An isoleucine on a β-strand sits at the heart of this site on a bacterial DUF362 domain-containing protein. A 63-residue minibinder pairs one of its own strands with that strand and gathers hydrophobic side chains around the isoleucine and a nearby leucine.

Target sequence: MDAEGTVDLPVKGGKHFKAVSMGGHIVNYDSMIVLTHFKGHVMGGFGGSMKNIAIGCADGKIGKAQVHGVDDVTKPWDQWPAKERLMENMAESAKAVVDHFAPRIVYINVLRRMSVDCDCAGTSAAEPTIPDIGILASTDILAIDQASVDLVYNQTHNHDLVERIETRHGLRQLSYMRELGMGSENYELVDIG

Starting binder: MDDDDDDDYVEIYLNFKLKGEELKVDVVFAKEEFRGFNFKKIWLVVTESFEDVSFEIKKRKKK

Predicted starting complex, target first:
Amino acid sequence: MDAEGTVDLPVKGGKHFKAVSMGGHIVNYDSMIVLTHFKGHVMGGFGGSMKNIAIGCADGKIGKAQVHGVDDVTKPWDQWPAKERLMENMAESAKAVVDHFAPRIVYINVLRRMSVDCDCAGTSAAEPTIPDIGILASTDILAIDQASVDLVYNQTHNHDLVERIETRHGLRQLSYMRELGMGSENYELVDIG
Amino acid sequence: MDDDDDDDYVEIYLNFKLKGEELKVDVVFAKEEFRGFNFKKIWLVVTESFEDVSFEIKKRKKK
């Protein structure tokens, strides 16, 4: 819970929200570095930089309820919207953050140990099947998440992670970010070692 | 702007653990990609998988 209250950040061009409620401490910063463990996600298919800030910056009550599309986050999770609506809600939350900080925000996606499930599971937890790929950095949130997904889709032994992304309609995260004008799906991978 | 005069790179050095493995990451951006960045008021937003996260940012002059 955000001890400094909340602040509404506008969502210019949003279809679902005019503003998203953020933790109030966000106004104490002028710049942001987003460090993300890119991996599968039970609700979003994958979790990249967009999901990281979409959820991480939203305040614990109103903002998280907005993102998950519920009146109250204490309701059973099976009553929560899923698939495309969740992806669109997340992207609108992330857009509010990106617009607030632009151009003073950078993204780093770590494409290593990319499991489809919770990293804290017991001995029967699924180890990643996909080999480690590397680490990406960009100033464009859509470009970095698009590149991360493309690298996963082109990697060997990717079936379980790709299936997770597809069954949750996770690619809507990318297409909706493009529709919102949050970045470019076109990128150049530059290997700097 | 002169391509040979690139003393305005920004490097971010990150140290963290992921699933028990220590990782050291050095990422580099051109100065123009970091315009207006306030190095004293940075929010480092991280996912839950990382432990012991620290970072250092350096502006670089021509190599």
């Amino acid at each position: 819970m955000d001890a400094e209250g909340t602040v509404d950040l506008p969502v210019k061009g949003g279809k679902h929200f005019k503003a998203v409620s953020m933790g109030g401490h966000i106004v104490n910063y002028d710049s942001m570095i987003v460090l993300t463990h890119f991996k599968g996600h039970v609700m979003g298919g994958f979790g990249g930089s967009m999901k990281n800030i979409a959820i991480g910056c939203a305040d614990g009550k109103i903002g998280k309820a907005q993102v998950h599309g519920v009146d109250d986050v204490t309701k059973p999770w099976d009553q929560w919207p899923a698939k495309e609506r969740l992806m669109e809600n997340m992207a609108e939350s992330a857009k509010a953050v990106v617009d607030h900080f632009a151009p003073r925000i950078v993204y780093i996606n770590v494409l290593r140990r990319m499991s489809v499930d919770c990293d804290c599971a017991g001995t029967s937890a699924a180890e990643p099947t996909i080999p480690d790929i590397g680490i990406l950095a960009s100033t464009d949130i859509l470009a970095i998440d698009q590149a991360s997904v493309d690298l996963v889709y082109n990697q060997t032994h990717n079936h379980d992670l790709v299936e997770r992304i597809e069954t949750r309609h996770g690619l809507r995260q990318l297409s909706y970010m493009r529709e919102l004008g949050m970045g470019s799906e076109n990128y150049e991978l530059v290997d700097i070692g | 702007m002169d391509d040979d005069d690139d003393d305005d790179y920004v490097e971010i050095y990150l140290n963290f653990k992921l699933k028990g493995e220590e990782l050291k990451v050095d990422v580099v951006f051109a100065k123009e990609e970091f315009r207006g960045f306030n190095f004293k008021k940075i929010w480092l937003v991280v996912t839950e998988s990382f432990e012991d996260v620290s970072f250092e940012i350096k502006k670089r002059k021509k190599k």

Binder residues 41 to 47 form backbone hydrogen bonds along target D30 to H37, the stretch that holds target I33 and L35. Residues belong to the binder unless marked as the target's. Each step alters the template, meaning the best design so far. All structures and shifts in binding are computed, and none has been checked by measurement.

Step 1 is E21Q+R35S+V45A. E21 forms a salt bridge with target R112, R35 grazes target P103 and R104, and V45 rests on target M32 while pairing with the backbone of target I33 and L35. Put simply, the changes are predicted to make the binder stick far less tightly. Q21 only brushes target R112, and A45 meets target V34 but loses target M32 and the bond to target L35. The missing charge and weaker strand pairing are both plausible causes.

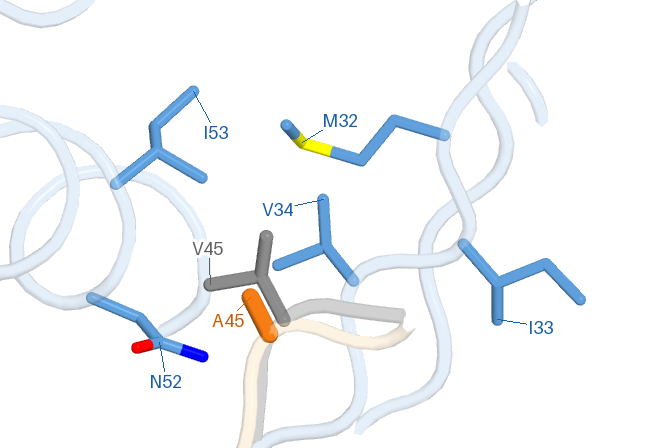
V45A beside target M32, I33 and V34, with the old side chain gray, the new one orange and target residues blue. Here and below, any dashes link polar atoms that lie close in one sampled model; only those that persist from model to model count as bonds in the text.

Step 2 is R35W+F50S. R35 lies at the fringe, by target P103 and R104, while F50 covers target L35, T36, H37 and V110. The binder carrying this pair is predicted to underperform the template by a wide margin. It cannot be placed reliably on the target. A small polar serine probably leaves the patch under F50 bare, though the bulky tryptophan may also interfere.

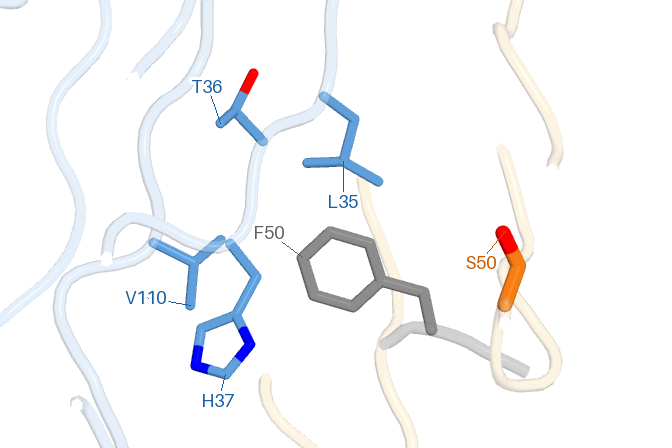
F50S near target L35, T36, H37 and V110, with the variant laid onto the template's pose.

Step 3 is F16Q+F37Q+L44I. F16 touches target L35, F37 lies against target S31, I33, R104 and I105, and L44 touches target I33. In the model, this variant seems to bind far less strongly than the template. Q16 and I44 keep their partners, but Q37 reaches only target P103 and R104, and N38 loses its hydrogen bonds. Glutamine is likely a poor substitute for rings that cover nonpolar surface.

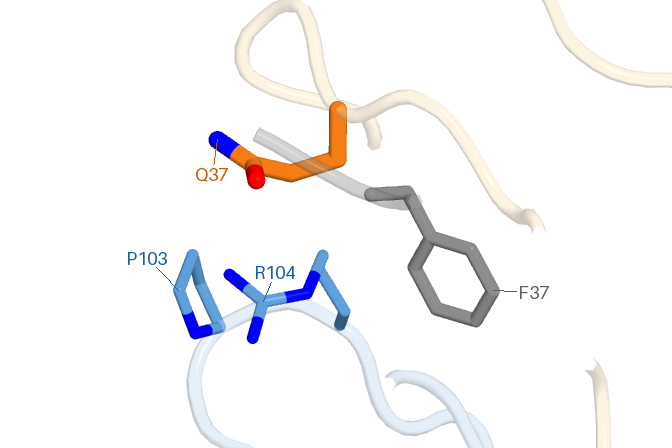
F37Q near target P103 and R104, with the old binder laid onto the new pose.

Step 4 is F29L+W43L. F29 contacts target V106 and A137 to T139, while W43, on the pairing strand, spans target H25, I26, Y29, M32 and C57. The predicted grip tightens, and this variant becomes the template. L29 makes only glancing contact, L43 keeps target Y29, M32 and its backbone bonds, and I42 and V53 gain target S31 and L35, respectively. Smaller side chains may let the strands settle together, though neither change can be credited alone.

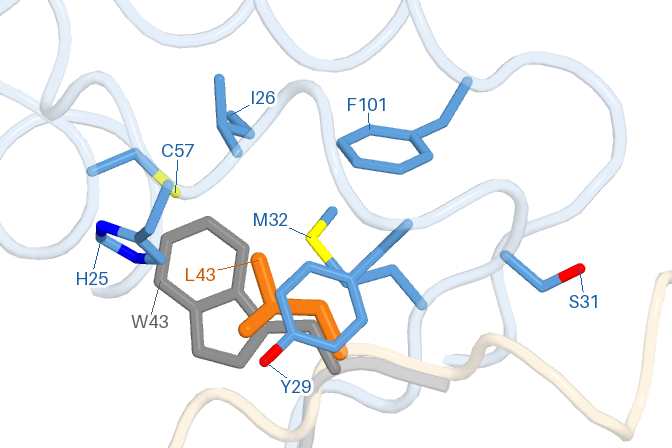
W43L among target H25, I26, Y29, M32 and C57.

Step 5 is F16Y+I42L+V53A. F16 now touches target L35 and V110, I42 lies along target S31 to I33, and V53 meets target L35. The predicted direction for binding is steeply downward. No dependable pose emerges, so contacts cannot explain the result. Even conservative changes in polarity, branching and size may add up to a poor fit.

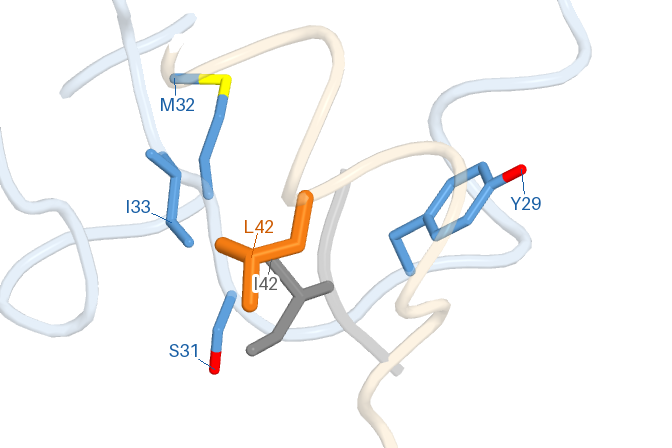
I42L near target S31, M32 and I33, with the variant laid onto the template's pose.

Step 6 is L23I+G36D+F55Y. L23 grazes target R112, the loop residue G36 grazes target R104, and F55 rests on target I33. In short, the changes are expected to make the binder stick more tightly, and all three join the template. D36 settles against target P103 and R104, and E33 regains target T139, while I23 stays peripheral and Y55 keeps target I33. An acid beside an arginine is an attractive explanation, but it is not tested separately.

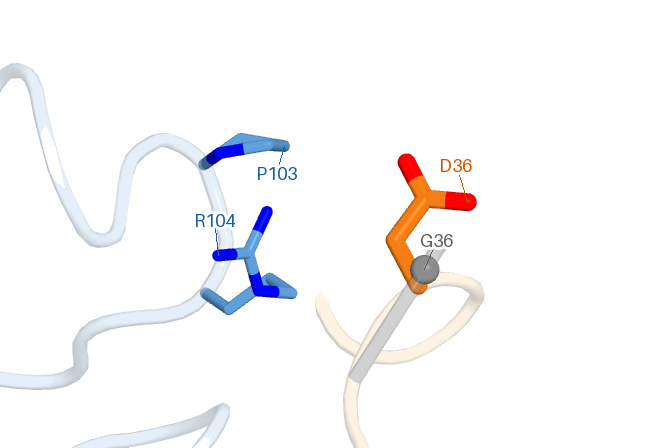
G36D beside target P103 and R104.

Step 7 is I42P+V45D+F50I. On the pairing strand, I42 contacts target S31 to I33 and V45 contacts target M32, while F50 covers target L35 to H37 and V110. This binder is computed to underperform the template. P42 loses target M32 and I50 loses target V110, although D45 adds a backbone hydrogen bond with target N52. Proline generally suits strands poorly, and a partly buried acid may cost more than its new bond returns.

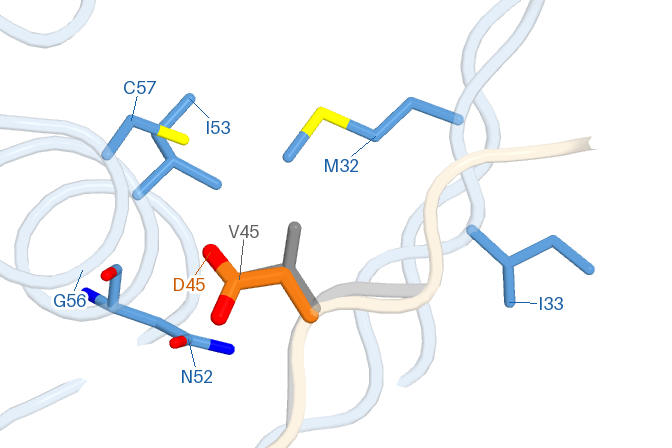
V45D among target M32, I33, N52 and I53.

Step 8 is I23L+F37S. I23 lightly touches target R112 and I135, and F37 sits against target S31 and R104 to V106. The variant appears in prediction to bind far less strongly, and its placement is uncertain. Since earlier templates carry leucine at position 23, suspicion falls on removing the F37 ring.

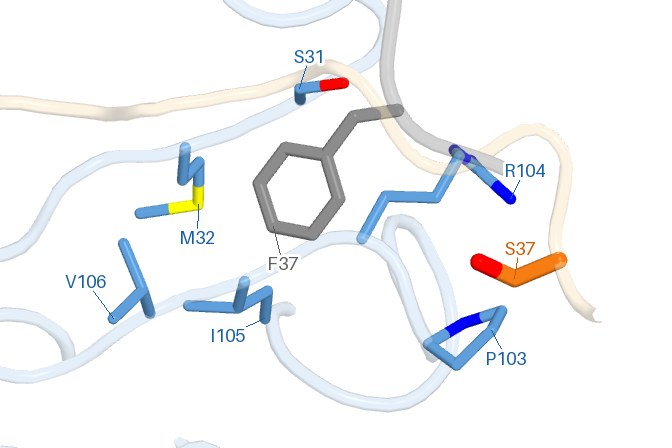
F37S near target S31 and R104 to V106, with the variant laid onto the template's pose.

Step 9 is L43P+L44E. L43 touches target Y29 and M32 and pairs with the backbone of target S31 and I33, while L44 rests on target I33. The modelled grip loosens. E44 takes over the contacts of L43 and hydrogen-bonds to target H25, and V46 moves into the role of V45. The strand apparently slips by one residue, perhaps because proline has no backbone NH to donate.

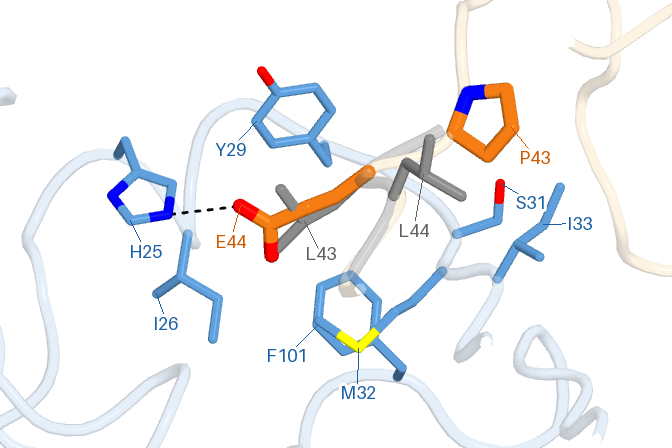
L43P+L44E near target H25, Y29, S31, M32 and I33.

Step 10 is K19G+V45D. K19 leans from a loop onto target R113, and V45 touches target M32 while pairing with target I33 and L35. Predicted binding heads sharply downward. The binder shifts, D45 has no lasting contact, and G19 scarcely reaches target R113. A charge on the pairing strand and a more flexible loop may together unseat it.

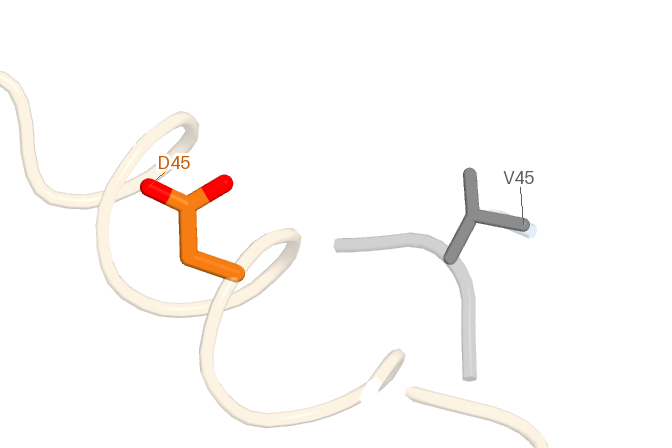
V45D, with the old binder laid onto the new pose.

Step 11 is I42P+V45D, replacing the side chains that lie along target S31 to I33 while keeping F50. Put simply, the pair is predicted to make the binder stick less tightly. As in step 7, P42 loses target M32 and D45 bonds to target N52. These two strand changes are thus enough for a setback without F50I, probably through poorer packing and the cost of burying a charge.

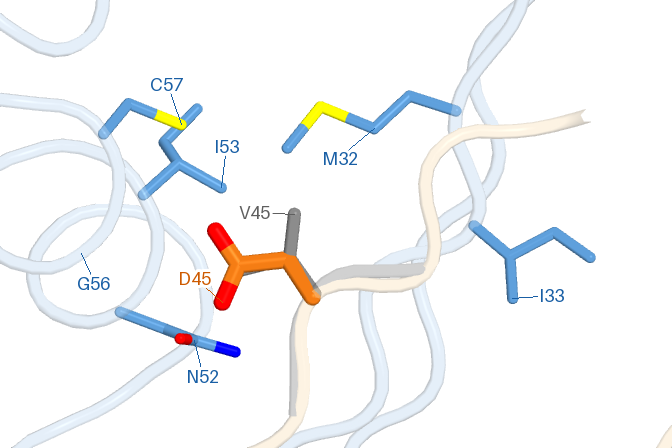
V45D beside target M32, I33, N52 and C57.

Step 12 is K19F+V25T+Y55N. The original residues touch target R113, I135 and I33, respectively. By the model's account, the variant binds far less strongly than the template. F19 adds target H37 and T25 keeps target I135, but N55 loses its hold on target I33. Reduced hydrophobic cover over the two target isoleucines may be responsible.

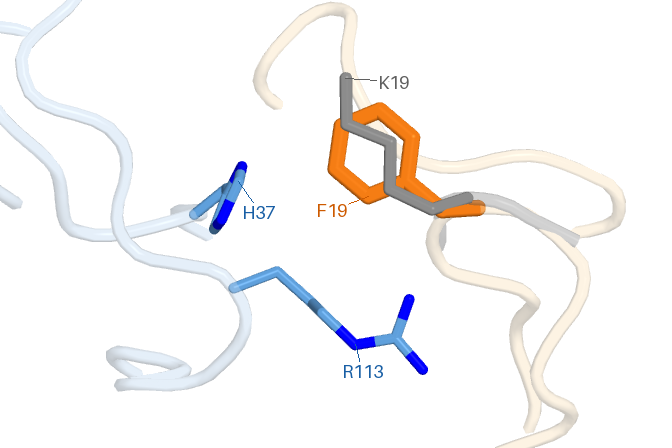
K19F beside target H37 and R113.

Step 13 is E33I+I42S+F50I. E33, on the binder's helix, touches target T139, I42 lines target S31 to I33, and F50 covers target L35 to H37 and V110. The computed grip loosens. The new isoleucine at 33 keeps target T139, S42 hydrogen-bonds to target S31 but loses target M32, and I50 falls short of target V110. The polar bond seemingly does not repay the lost packing.

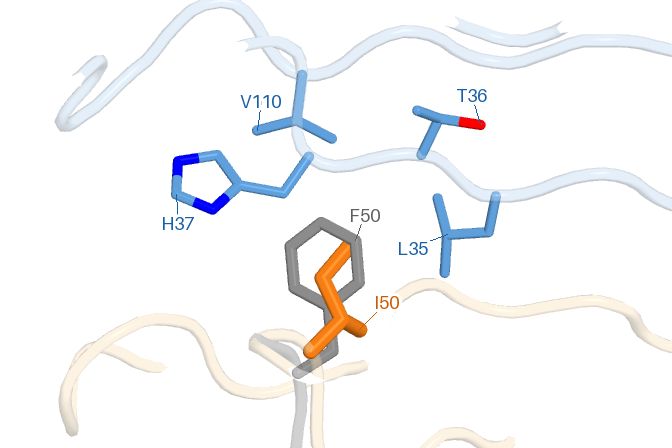
F50I beside target L35, T36, H37 and V110.

Step 14 is F16V+I42A+L43F. F16 touches target L35 and V110, I42 target S31 to I33, and L43 target Y29 and M32. The expected direction for binding is downward. V16 only skims target L35 and A42 keeps just target I33, while F43 extends to target H25 and I26. Extra reach toward that helix probably cannot offset thinner packing on the target's strands.

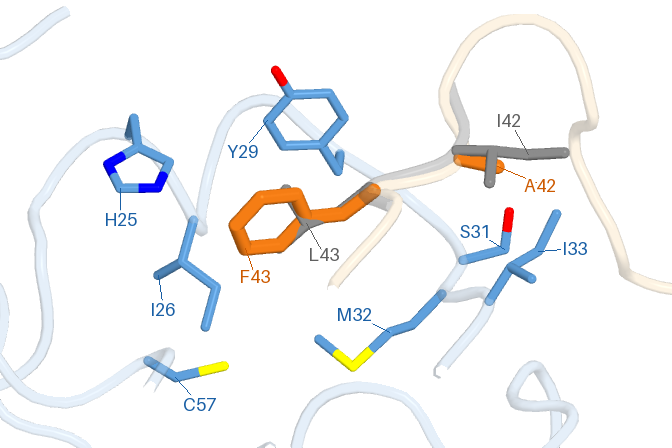
I42A+L43F near target H25, I26, Y29, M32 and I33.

Step 15 is E33H+N38E+K41A. E33 touches target T139, N38 hydrogen-bonds to target D30 and S31, and K41 lies on target Y29 and pairs with the backbone of target D30 and S31. In plain terms, the binder is predicted to stick far less tightly. E38 disengages, and H33 and A41 make only faint contacts. Adding an acid and removing a base near target D30 likely repels this loop.

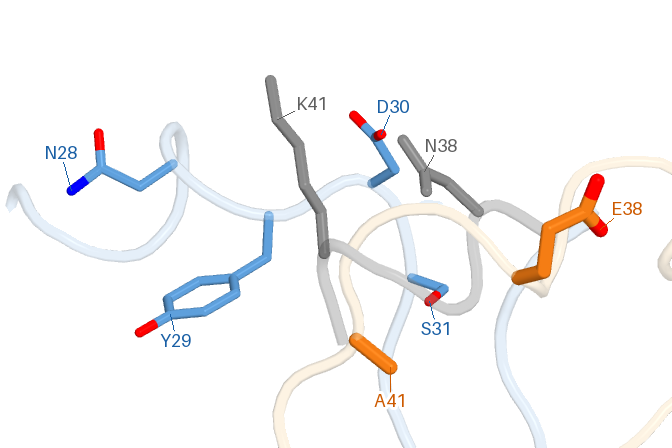
N38E+K41A near target N28, Y29, D30 and S31.

Step 16 is F16L+V46L+S49L. F16 touches target L35 and V110, V46 also rests on target L35, and S49 hydrogen-bonds to target H37. The binder with these leucines is predicted to fall far behind the template. Its pose is too uncertain to read contacts from. Leucine cannot replace the serine's hydroxyl, and the reshaped side chains may fit poorly around target L35.

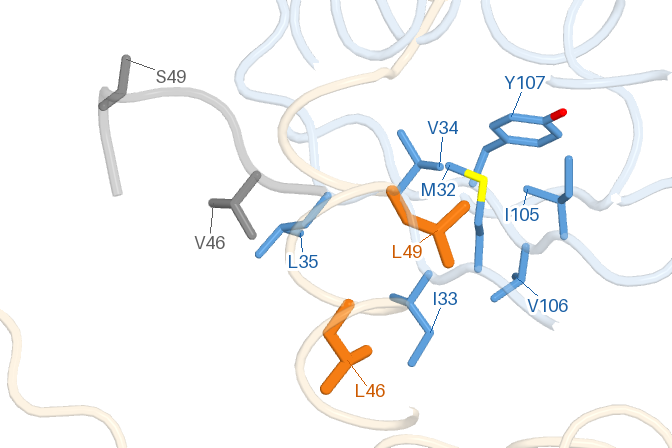
V46L+S49L near target M32 to L35 and I105 to Y107, with the variant laid onto the template's pose.

Step 17 is E21D+F37A. E21 forms the salt bridge with target R112, and F37 lies against target S31 and R104 to V106. It seems from the prediction that this variant binds far less strongly. The binder moves, D21 bridges to target R113 instead, and A37 makes no stable contact. Because a salt bridge survives, the missing ring is the likelier cause.

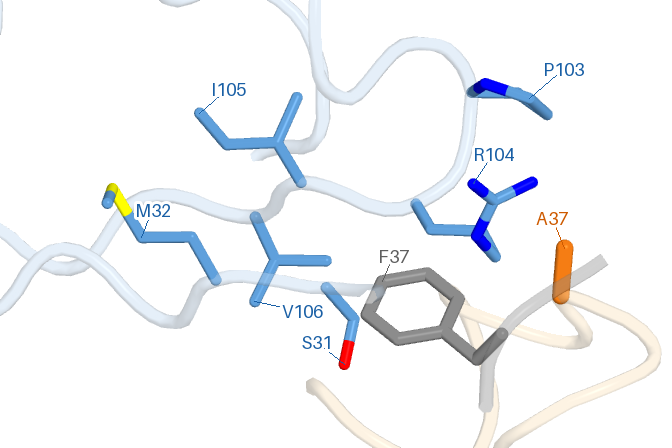
F37A near target S31, R104, I105 and V106.

Step 18 is I12K+N38V+L43F. I12 touches target I33, N38 bonds to target D30 and S31, and L43 touches target Y29 and M32. The predicted grip loosens greatly. K12 and V38 both lose steady contact, although F43 adds target I26 and F101. Lysine probably suits the nonpolar patch poorly, and valine lacks asparagine's hydrogen-bonding side chain.

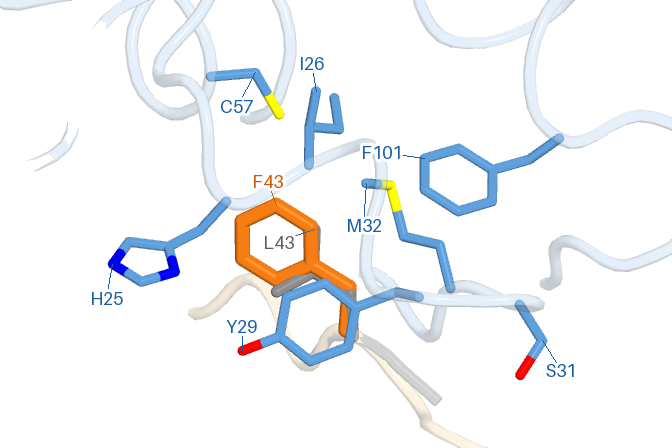
L43F among target I26, Y29, M32 and F101.

The best design overall is the template from step 6, which carries L23I+F29L+G36D+W43L+F55Y. It is predicted to bind far better than the start, with a confidently modelled interface.

Final binder: MDDDDDDDYVEIYLNFKLKGEEIKVDVVLAKEEFRDFNFKKILLVVTESFEDVSYEIKKRKKK

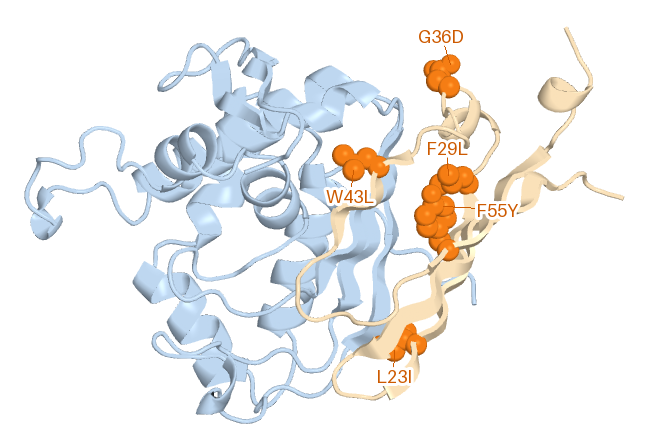
The final complex, with the target pale blue, the binder pale orange and side chains that differ from the start as orange spheres.

The predictions favor a binder whose residues 41 to 47 pair with target D30 to H37, with medium-sized aliphatic side chains at 42 to 46. Around that strand, they favor hydrophobic cover for target I33, L35 and V110 from I12, F16, F50 and an aromatic ring at 55, along with F37 against target R104 to V106. Polar residues suit the edges: N38 and K41 by target D30, S49 by target H37, E21 by target R112 and possibly D36 by target R104.

Bulk is not favored everywhere, since leucines at 29 and 43 together do better than the original aromatics. The predictions argue against proline or acids in the pairing strand, an acid facing target D30, and small or polar replacements for the rings at 16, 37, 50 and 55. Every step combines changes, so each preference at a single position remains an inference.